# A nanobody against a Hymenolepididae E3 ubiquitin protein ligase

The target is an E3 ubiquitin protein ligase from Hymenolepididae, possibly a single domain of it.

Target sequence: MKRKYERLRKIEQSHNADEVLLAEIQDYKEQLACPTCKTHKKDAILTKCFHVFCLNCLKTRYETRNRKCPKCNATFGANDYHRIYLT

Starting nanobody, numbered sequentially along the chain: QVQLVETGGGLVQAGGSLRLSCATSGFIGVFNLEGWYRQAPGKERELVASITLAGKASYADSVKGRFTISRDNAKNTISLEMNSLKPDDTAVYYCNILDLVKDGMHNWGQGTQVTVSS

Predicted complex (target, then binder):
């Protein structure tokens, strides 16, 4: 599995990837997209419930006082969301 | 099934250092976030530090500049080097692996106790 991920990364950076492998790469990218906006990648974590979203979605929810996890509805505060790096 | 074994905890004076180690066994998936978590008495478990397979580390604000997470790919271990320890760092420390596709953690281990005396 680690080997498959590394192979797909190298293929994406290559100019020689075929359509089947590019579709597989796109499917993995969609699975790692933020489930709230479905646009940005997962790059932030709620440190109490451990659900992952994009930072923009969590920051916006905090700033607009809709301070609940989009997945489990647990309340979060200013110190309960943090950036993570996937790559 | 993944198994996680934490070691390296102990009693240390404030300002001291400790190095925690986490041995992993079993299959861990493709898209993972490996991390160290802690739970102090009467508090919820919180993420302290995380690292990806690419070696990108992230830290809670309370430990930035003092803690360093690292991964040894050959040994399948992750480590947490803790410097400038404070009494507020007293907790049971756990490692775990978050599956980023399924949004799931593996079963928690026993953890390792870190106690920082003033």
């Amino acid at each position: 599995m680690k080997r498959k991920y590394e192979r797909l990364r190298k293929i994406e950076q290559s100019h020689n990837a075929d359509e089947v492998l590019l579709a597989e790469i796109q499917d993995y990218k969609e699975q790692l997209a933020c489930p709230t906006c479905k646009t940005h990648k997962k790059d932030a974590i709620l440190t109490k419930c451990f659900h992952v979203f994009c930072l923009n979605c969590l920051k916006t929810r905090y700033e607009t006082r809709n301070r609940k996890c989009p997945k489990c509805n647990a309340t979060f505060g200013a110190n309960d969301y943090h950036r993570i790096y996937l790559t | 099934q993944v198994q996680l074994v934490e070691t390296g905890g102990g009693l240390v004076q404030a300002g001291g250092s400790l190095r925690l180690s986490c041995a992993t066994s079993g299959f861990i998936g493709v898209f993972n976030l490996e991390g160290w978590y802690r739970q102090a008495p009467g508090k919820e478990r919180e993420l302290v530090a995380s690292i990806t397979l690419a070696g990108k580390a992230s830290y809670a604000d309370s430990v930035k500049g003092r803690f360093t997470i690292s991964r040894d790919n050959a040994k399948n271990t992750i480590s947490l080097e803790m410097n400038s320890l404070k009494p507020d760092d007293t907790a049971v420390y756990y490692c775990n692996i978050l599956d980023l596709v399924k949004d799931g953690m593996h079963n928690w281990g026993q953890g390792t106790q870190v106690t920082v005396s003033s």

All structures and binding effects here are computed predictions, and however plausible, none has been measured.

## The two ends of the target chain

Problem: What happens when the starting binder takes K56->I + A57->S in CDR2 and K102->P in CDR3?

Solution: The combination is predicted to be damaging, and the starting design remains the incumbent. Binder K56 originally rests against target Y85, while A57 and K102 only graze target Y85 and K71. The variant cannot be placed reliably, so its contacts are unknown. Proline may constrain CDR3, but no mutation can be singled out.

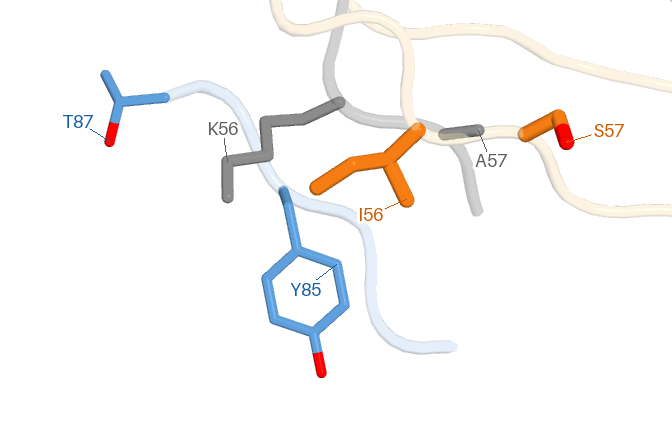
K56->I + A57->S near target Y85 and T87, with old side chains gray, new ones orange and target residues blue. Each close-up shows one of several predicted models, with close polar atoms joined by dashes; a bond that most other predictions lack is treated as absent in the text.

Problem: How does the binder fare with T52->N + K56->R, both in CDR2?

Solution: The modelled interaction gets stronger, and this variant becomes the incumbent. Binder T52 lay against target L86, whereas N52 hydrogen-bonds to the backbone of target Y85 and T87. Binder R56 keeps the contact with Y85 and also bonds to the T87 backbone. Binder L53 and A54 loosen from target K2 and T87. The exposed backbone of the target's tail plausibly rewards hydrogen-bonding side chains, though the two mutations share the credit.

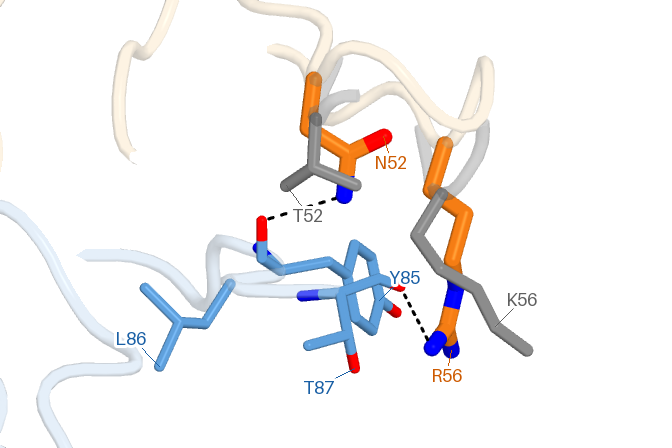
T52->N + K56->R beside target Y85, L86 and T87.

Problem: What does V30->R do in CDR1?

Solution: This variant is expected to be a much stronger binder and takes over as the incumbent. Binder V30 sat against target K2, yet R30 has no lasting partner, so the contacts do not explain the gain. Perhaps a polar side chain simply suits this exposed spot better.

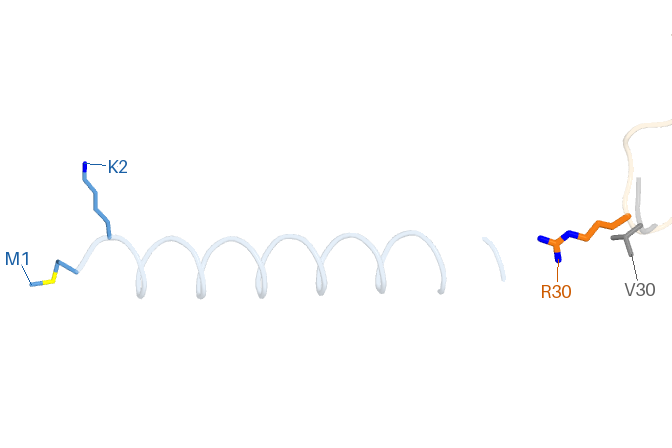
V30->R near target M1 and K2.

## The hydrophobic face around target F50 and V52

Problem: What follows from Y59->N in CDR2 + L98->W in CDR3?

Solution: The modelled interaction gets much weaker, so the pair is dropped. Binder Y59 brushed target H82, which N59 does not hold. Binder L98 lightly met target I45, F50 and V52, while W98 presses on V52 and L86 and hydrogen-bonds to the F50 backbone. However, the binder shifts, and its framework residues R45 and L47 lose contacts with target F50, I45 and T47. The large indole may win local contacts at the expense of the overall fit.

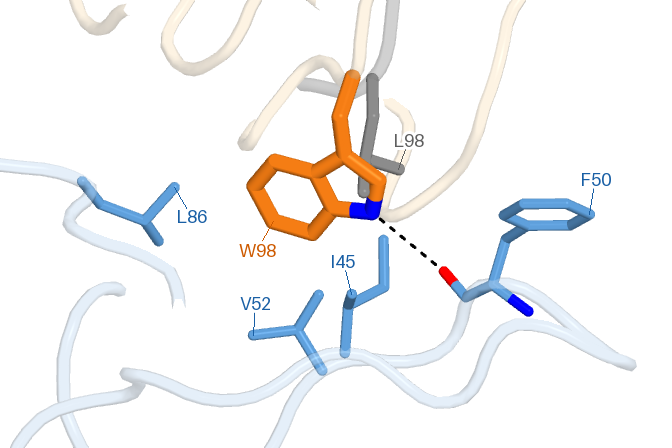
L98->W among target I45, F50, V52 and L86.

Problem: How does S50->A + S58->Y + L100->R, spanning CDR2 and CDR3, compare with the incumbent?

Solution: It is predicted to be severely damaging and is set aside. In the incumbent, binder S50 skims target I84, and S58 hydrogen-bonds to the backbone of target R83. Binder L100 nestles against target V52 and L86 while its backbone bonds to target K42. The variant has no trustworthy pose. Arginine seems ill suited to that greasy site, though the other mutations may contribute.

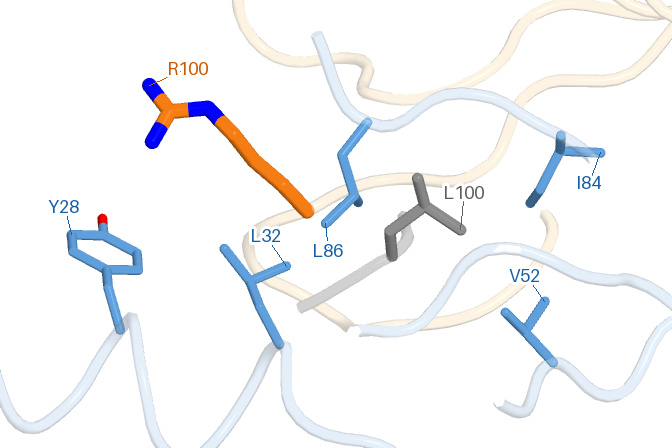
L100->R, with the variant laid onto the earlier design's pose, among target Y28, L32, V52, I84 and L86.

Problem: And what of S50->R + Y59->F in CDR2, with D103->Y in CDR3?

Solution: A far weaker binder is expected, and the incumbent stands. Binder S50 and Y59 had only glancing contacts with target I84 and H82, but D103 formed salt bridges with target K42 and K71. With no dependable pose, we can only infer that removing this negative charge, or crowding an arginine beside I84, is costly.

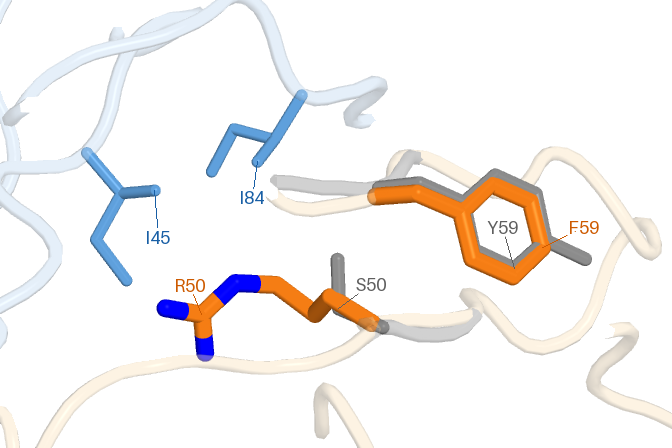
S50->R + Y59->F, with the variant laid onto the earlier design's pose, near target I45 and I84.

## Along target R83 to T87

Problem: What is the effect of L33->Y in CDR1, together with R56->S + A57->Y in CDR2?

Solution: The modelled interaction becomes far weaker, and none of the three is kept. Binder Y33 still meets target I84, as leucine did, but neither S56 nor Y57 holds target Y85. The binder moves, and its L47 leaves target I45 and T47. Serine is probably too short to replace arginine against the Y85 ring, although the added tyrosines could also drive the shift.

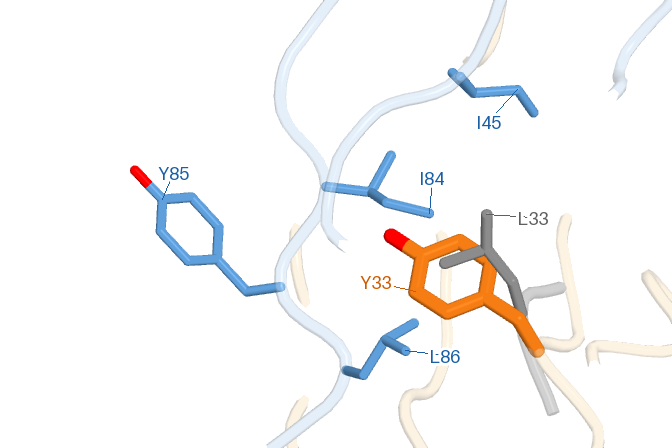
L33->Y near target I45, I84, Y85 and L86.

Problem: How does CDR2 respond to N52->R + S58->Y?

Solution: The pair is predicted to be highly damaging, leaving the incumbent in place. Binder N52 hydrogen-bonded to the backbone of target Y85 and T87, and S58 to that of target R83. No credible pose emerges for the variant. Both replacements are much larger, and may not fit so close to the target's main chain.

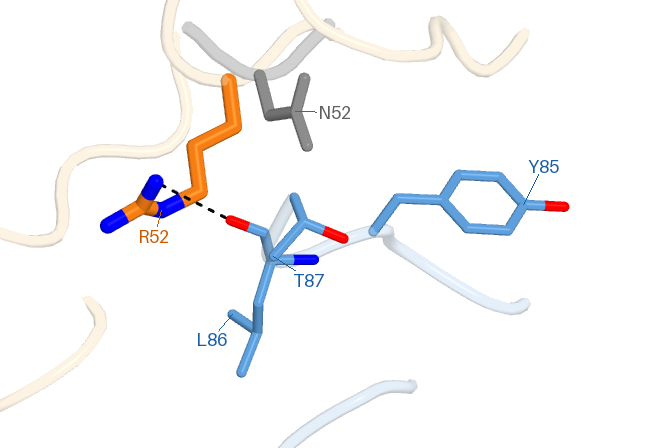
N52->R beside target Y85, L86 and T87.

Problem: Where does L33->I + S50->Y + R56->Q, across CDR1 and CDR2, leave the design?

Solution: We expect a weaker binder, so the incumbent stays. Binder I33 contacts target L86 instead of I84. Binder Y50 now covers I84 and bonds to the target Y85 backbone, while Q56 gives up Y85 and merely brushes target T87. The pose shifts, adding a salt bridge from binder E34 to target K2 but detaching binder L47 from target I45 and T47. The new contacts apparently do not repay the losses.

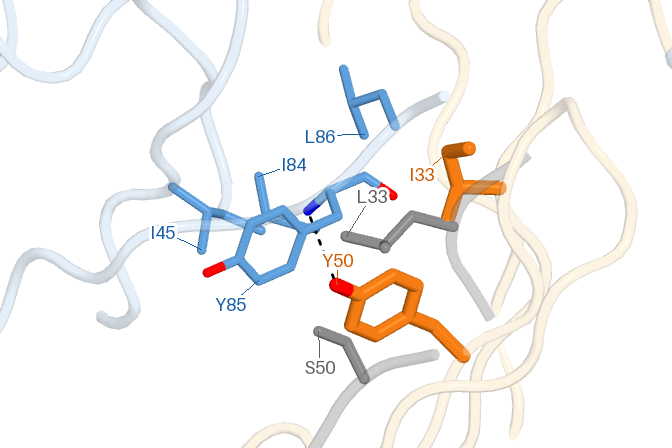
L33->I + S50->Y near target I45, I84, Y85 and L86.

Problem: What does L33->S do on its own?

Solution: The modelled interaction gets much weaker, and leucine is retained. Binder L33 lay snugly against target I84, which serine hardly reaches. Binder R45 and L47 also lose their hold on target F50, I45 and T47. This single mutation suggests that hydrophobic bulk at position 33 helps seat the whole binder.

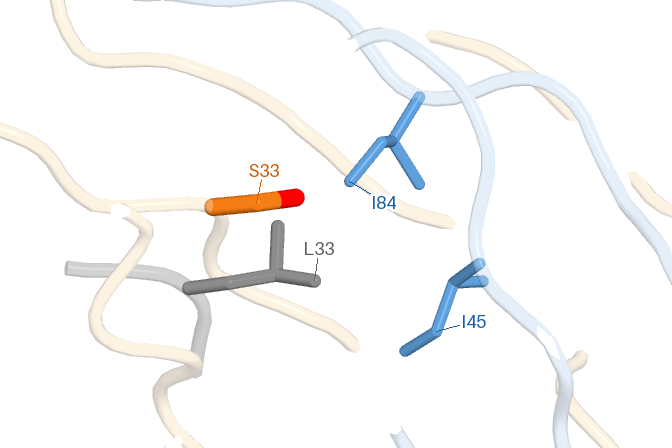
L33->S near target I45 and I84.

## CDR1, CDR3 and the target's helix and lysines

Problem: What comes of G29->H + N32->S in CDR1 and G104->T in CDR3?

Solution: The set is predicted to be advantageous, and all three mutations pass into the new incumbent. None of these binder positions touches the target steadily, before or after, so contacts offer no explanation. Replacing two glycines might stiffen the loops, but that is conjecture.

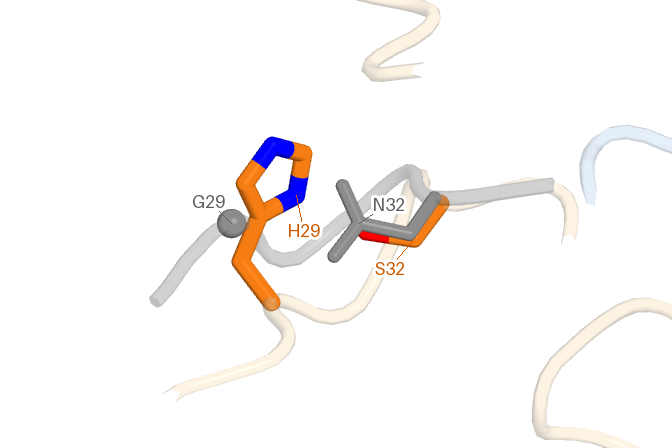
G29->H + N32->S, with no target residue close enough to be drawn.

Problem: How does the binder take F31->V in CDR1 with V101->L + D103->N in CDR3?

Solution: It is expected to be a much weaker binder and is not carried forward. Binder F31 spanned target Y28, L32 and L86, whereas V31 reaches only Y28. Binder L101 keeps valine's contacts with target Q31 and L32 and adds a backbone bond to target K42. Neutral N103 trades the K42 salt bridge for contacts with target H51 and V52, including a bond to the V52 backbone. The lost ring and lost charge are both plausible causes.

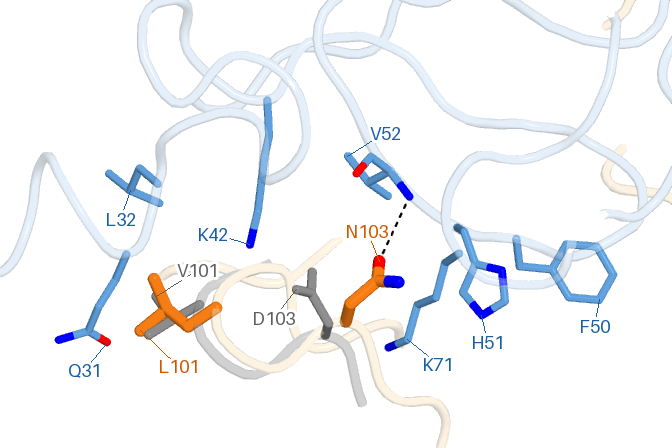
V101->L + D103->N among target Q31, L32, K42, F50, H51, V52 and K71.

Problem: What about F31->M + D103->E at two of those positions?

Solution: Here the modelled interaction weakens sharply, and the incumbent holds. Binder M31 keeps only target Y28. Binder E103 retains its charge but pairs with target K71 instead of K42, and leans on target H51. Framework contacts from binder R45 and L47 also fall away. Side-chain shape and reach may matter as well as chemical class, though the two effects cannot be separated.

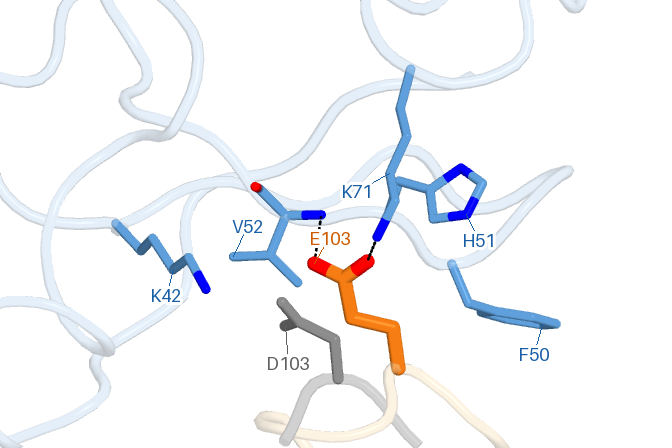
D103->E near target K42, F50, H51, V52 and K71.

## The target's tail and its helical neighbor

Problem: What does S58->K alone do in CDR2?

Solution: It is predicted to be very damaging, so serine stays. Binder K58 lies along target R83 and Y85 but lacks serine's hydrogen bond to the R83 backbone. Together with the two variants carrying tyrosine here, this suggests that the site favors a small hydrogen-bonding side chain.

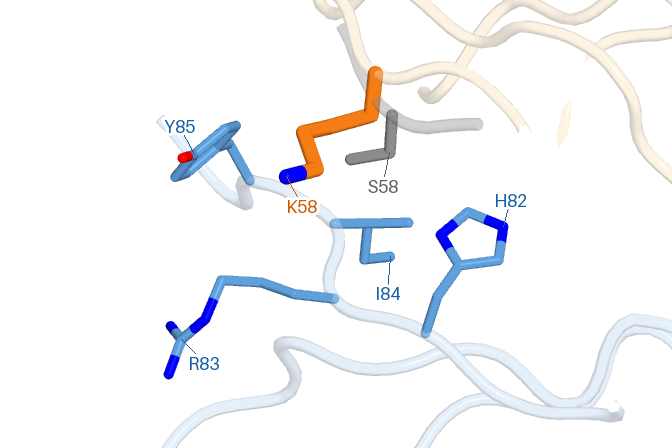
S58->K beside target H82, R83, I84 and Y85.

Problem: What results from A54->Q in CDR2 + L100->A in CDR3?

Solution: The variant is expected to be a far weaker binder and is discarded. Binder Q54 stays at the fringe near target T87, as alanine did, and also skims L86. Binder A100 keeps the backbone bond to target K42 and the contact with L86, but no longer reaches target V52. Binder R45 and L47 lose contacts again. An underfilled hydrophobic site is the likelier cause, though it is not isolated.

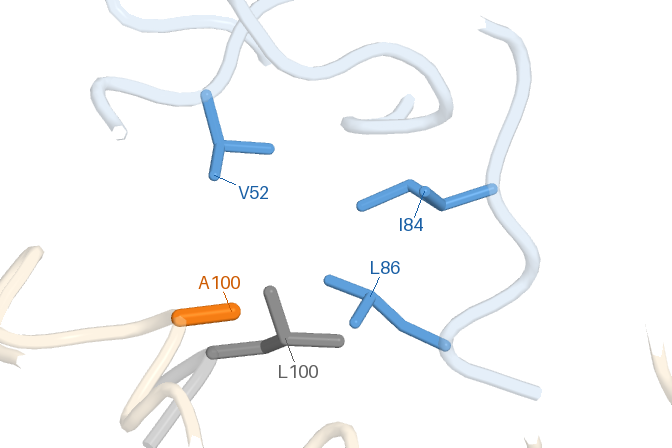
L100->A near target V52, I84 and L86.

Problem: What happens with F31->P by itself in CDR1?

Solution: The modelled interaction gets weaker, and phenylalanine is kept. Binder P31 still meets target Y28 and L32 and adds Y5, but both it and binder L100 lose target L86. Binder D103 gains a salt bridge to target K71, evidently without compensating. As with valine and methionine, the inference is that phenylalanine best links the target's helix to its tail.

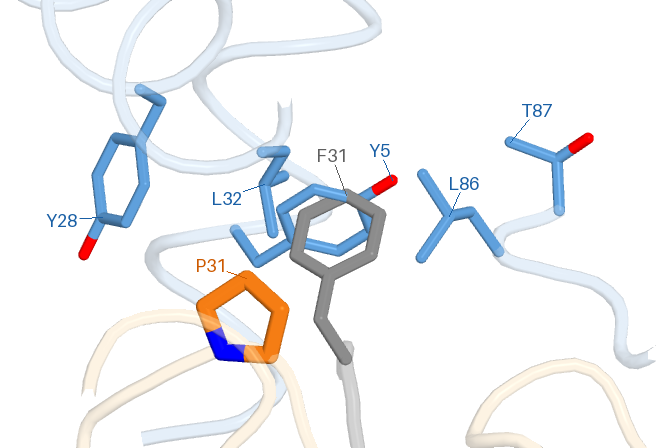
F31->P among target Y5, Y28, L32, L86 and T87.

## What the target asks of a binder

The best design carries G29->H + V30->R + N32->S + T52->N + K56->R + G104->T. It has a confidently modelled interface and is expected to be a much stronger binder than the start.

Final sequence: QVQLVETGGGLVQAGGSLRLSCATSGFIHRFSLEGWYRQAPGKERELVASINLAGRASYADSVKGRFTISRDNAKNTISLEMNSLKPDDTAVYYCNILDLVKDTMHNWGQGTQVTVSS

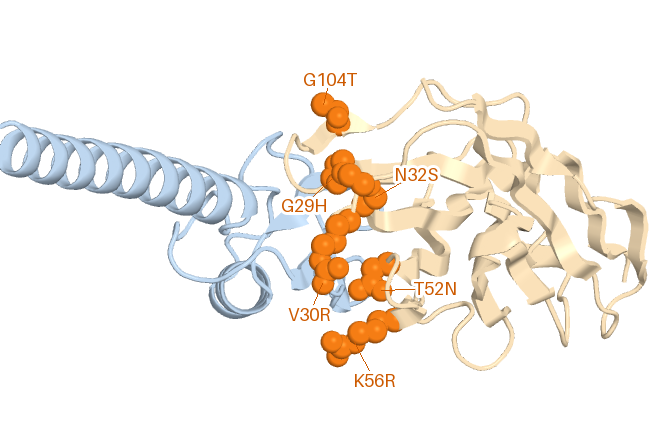
The whole final complex, with the target pale blue, the binder pale orange and side chains that differ from the start as orange spheres.

The predictions favor well-fitted hydrophobic side chains on the binder: F31 across target Y28, L32 and L86, L33 on target I84, L100 on target V52 and L86, and V101 on target Q31 and L32. Binder Y37, R45, L47, M105 and W108 surround target F50, with L47 also meeting target I45 and forming a backbone bond to T47.

Among polar contacts, they favor compact N52 and S58 on the binder, bonding to the backbone of target Y85 and R83, a long R56 against Y85, and D103 paired with target K42. At binder position 30, arginine is preferred to valine despite having no steady partner.

They argue against shrinking binder positions 33 or 100, replacing F31 or D103, and adding bulk at 50, 52, 58 or 98, although only the changes at 31, 33 and 58 were tried alone. Variants that gain new contacts while pulling binder L47 from target I45 and T47 are consistently predicted to bind more weakly.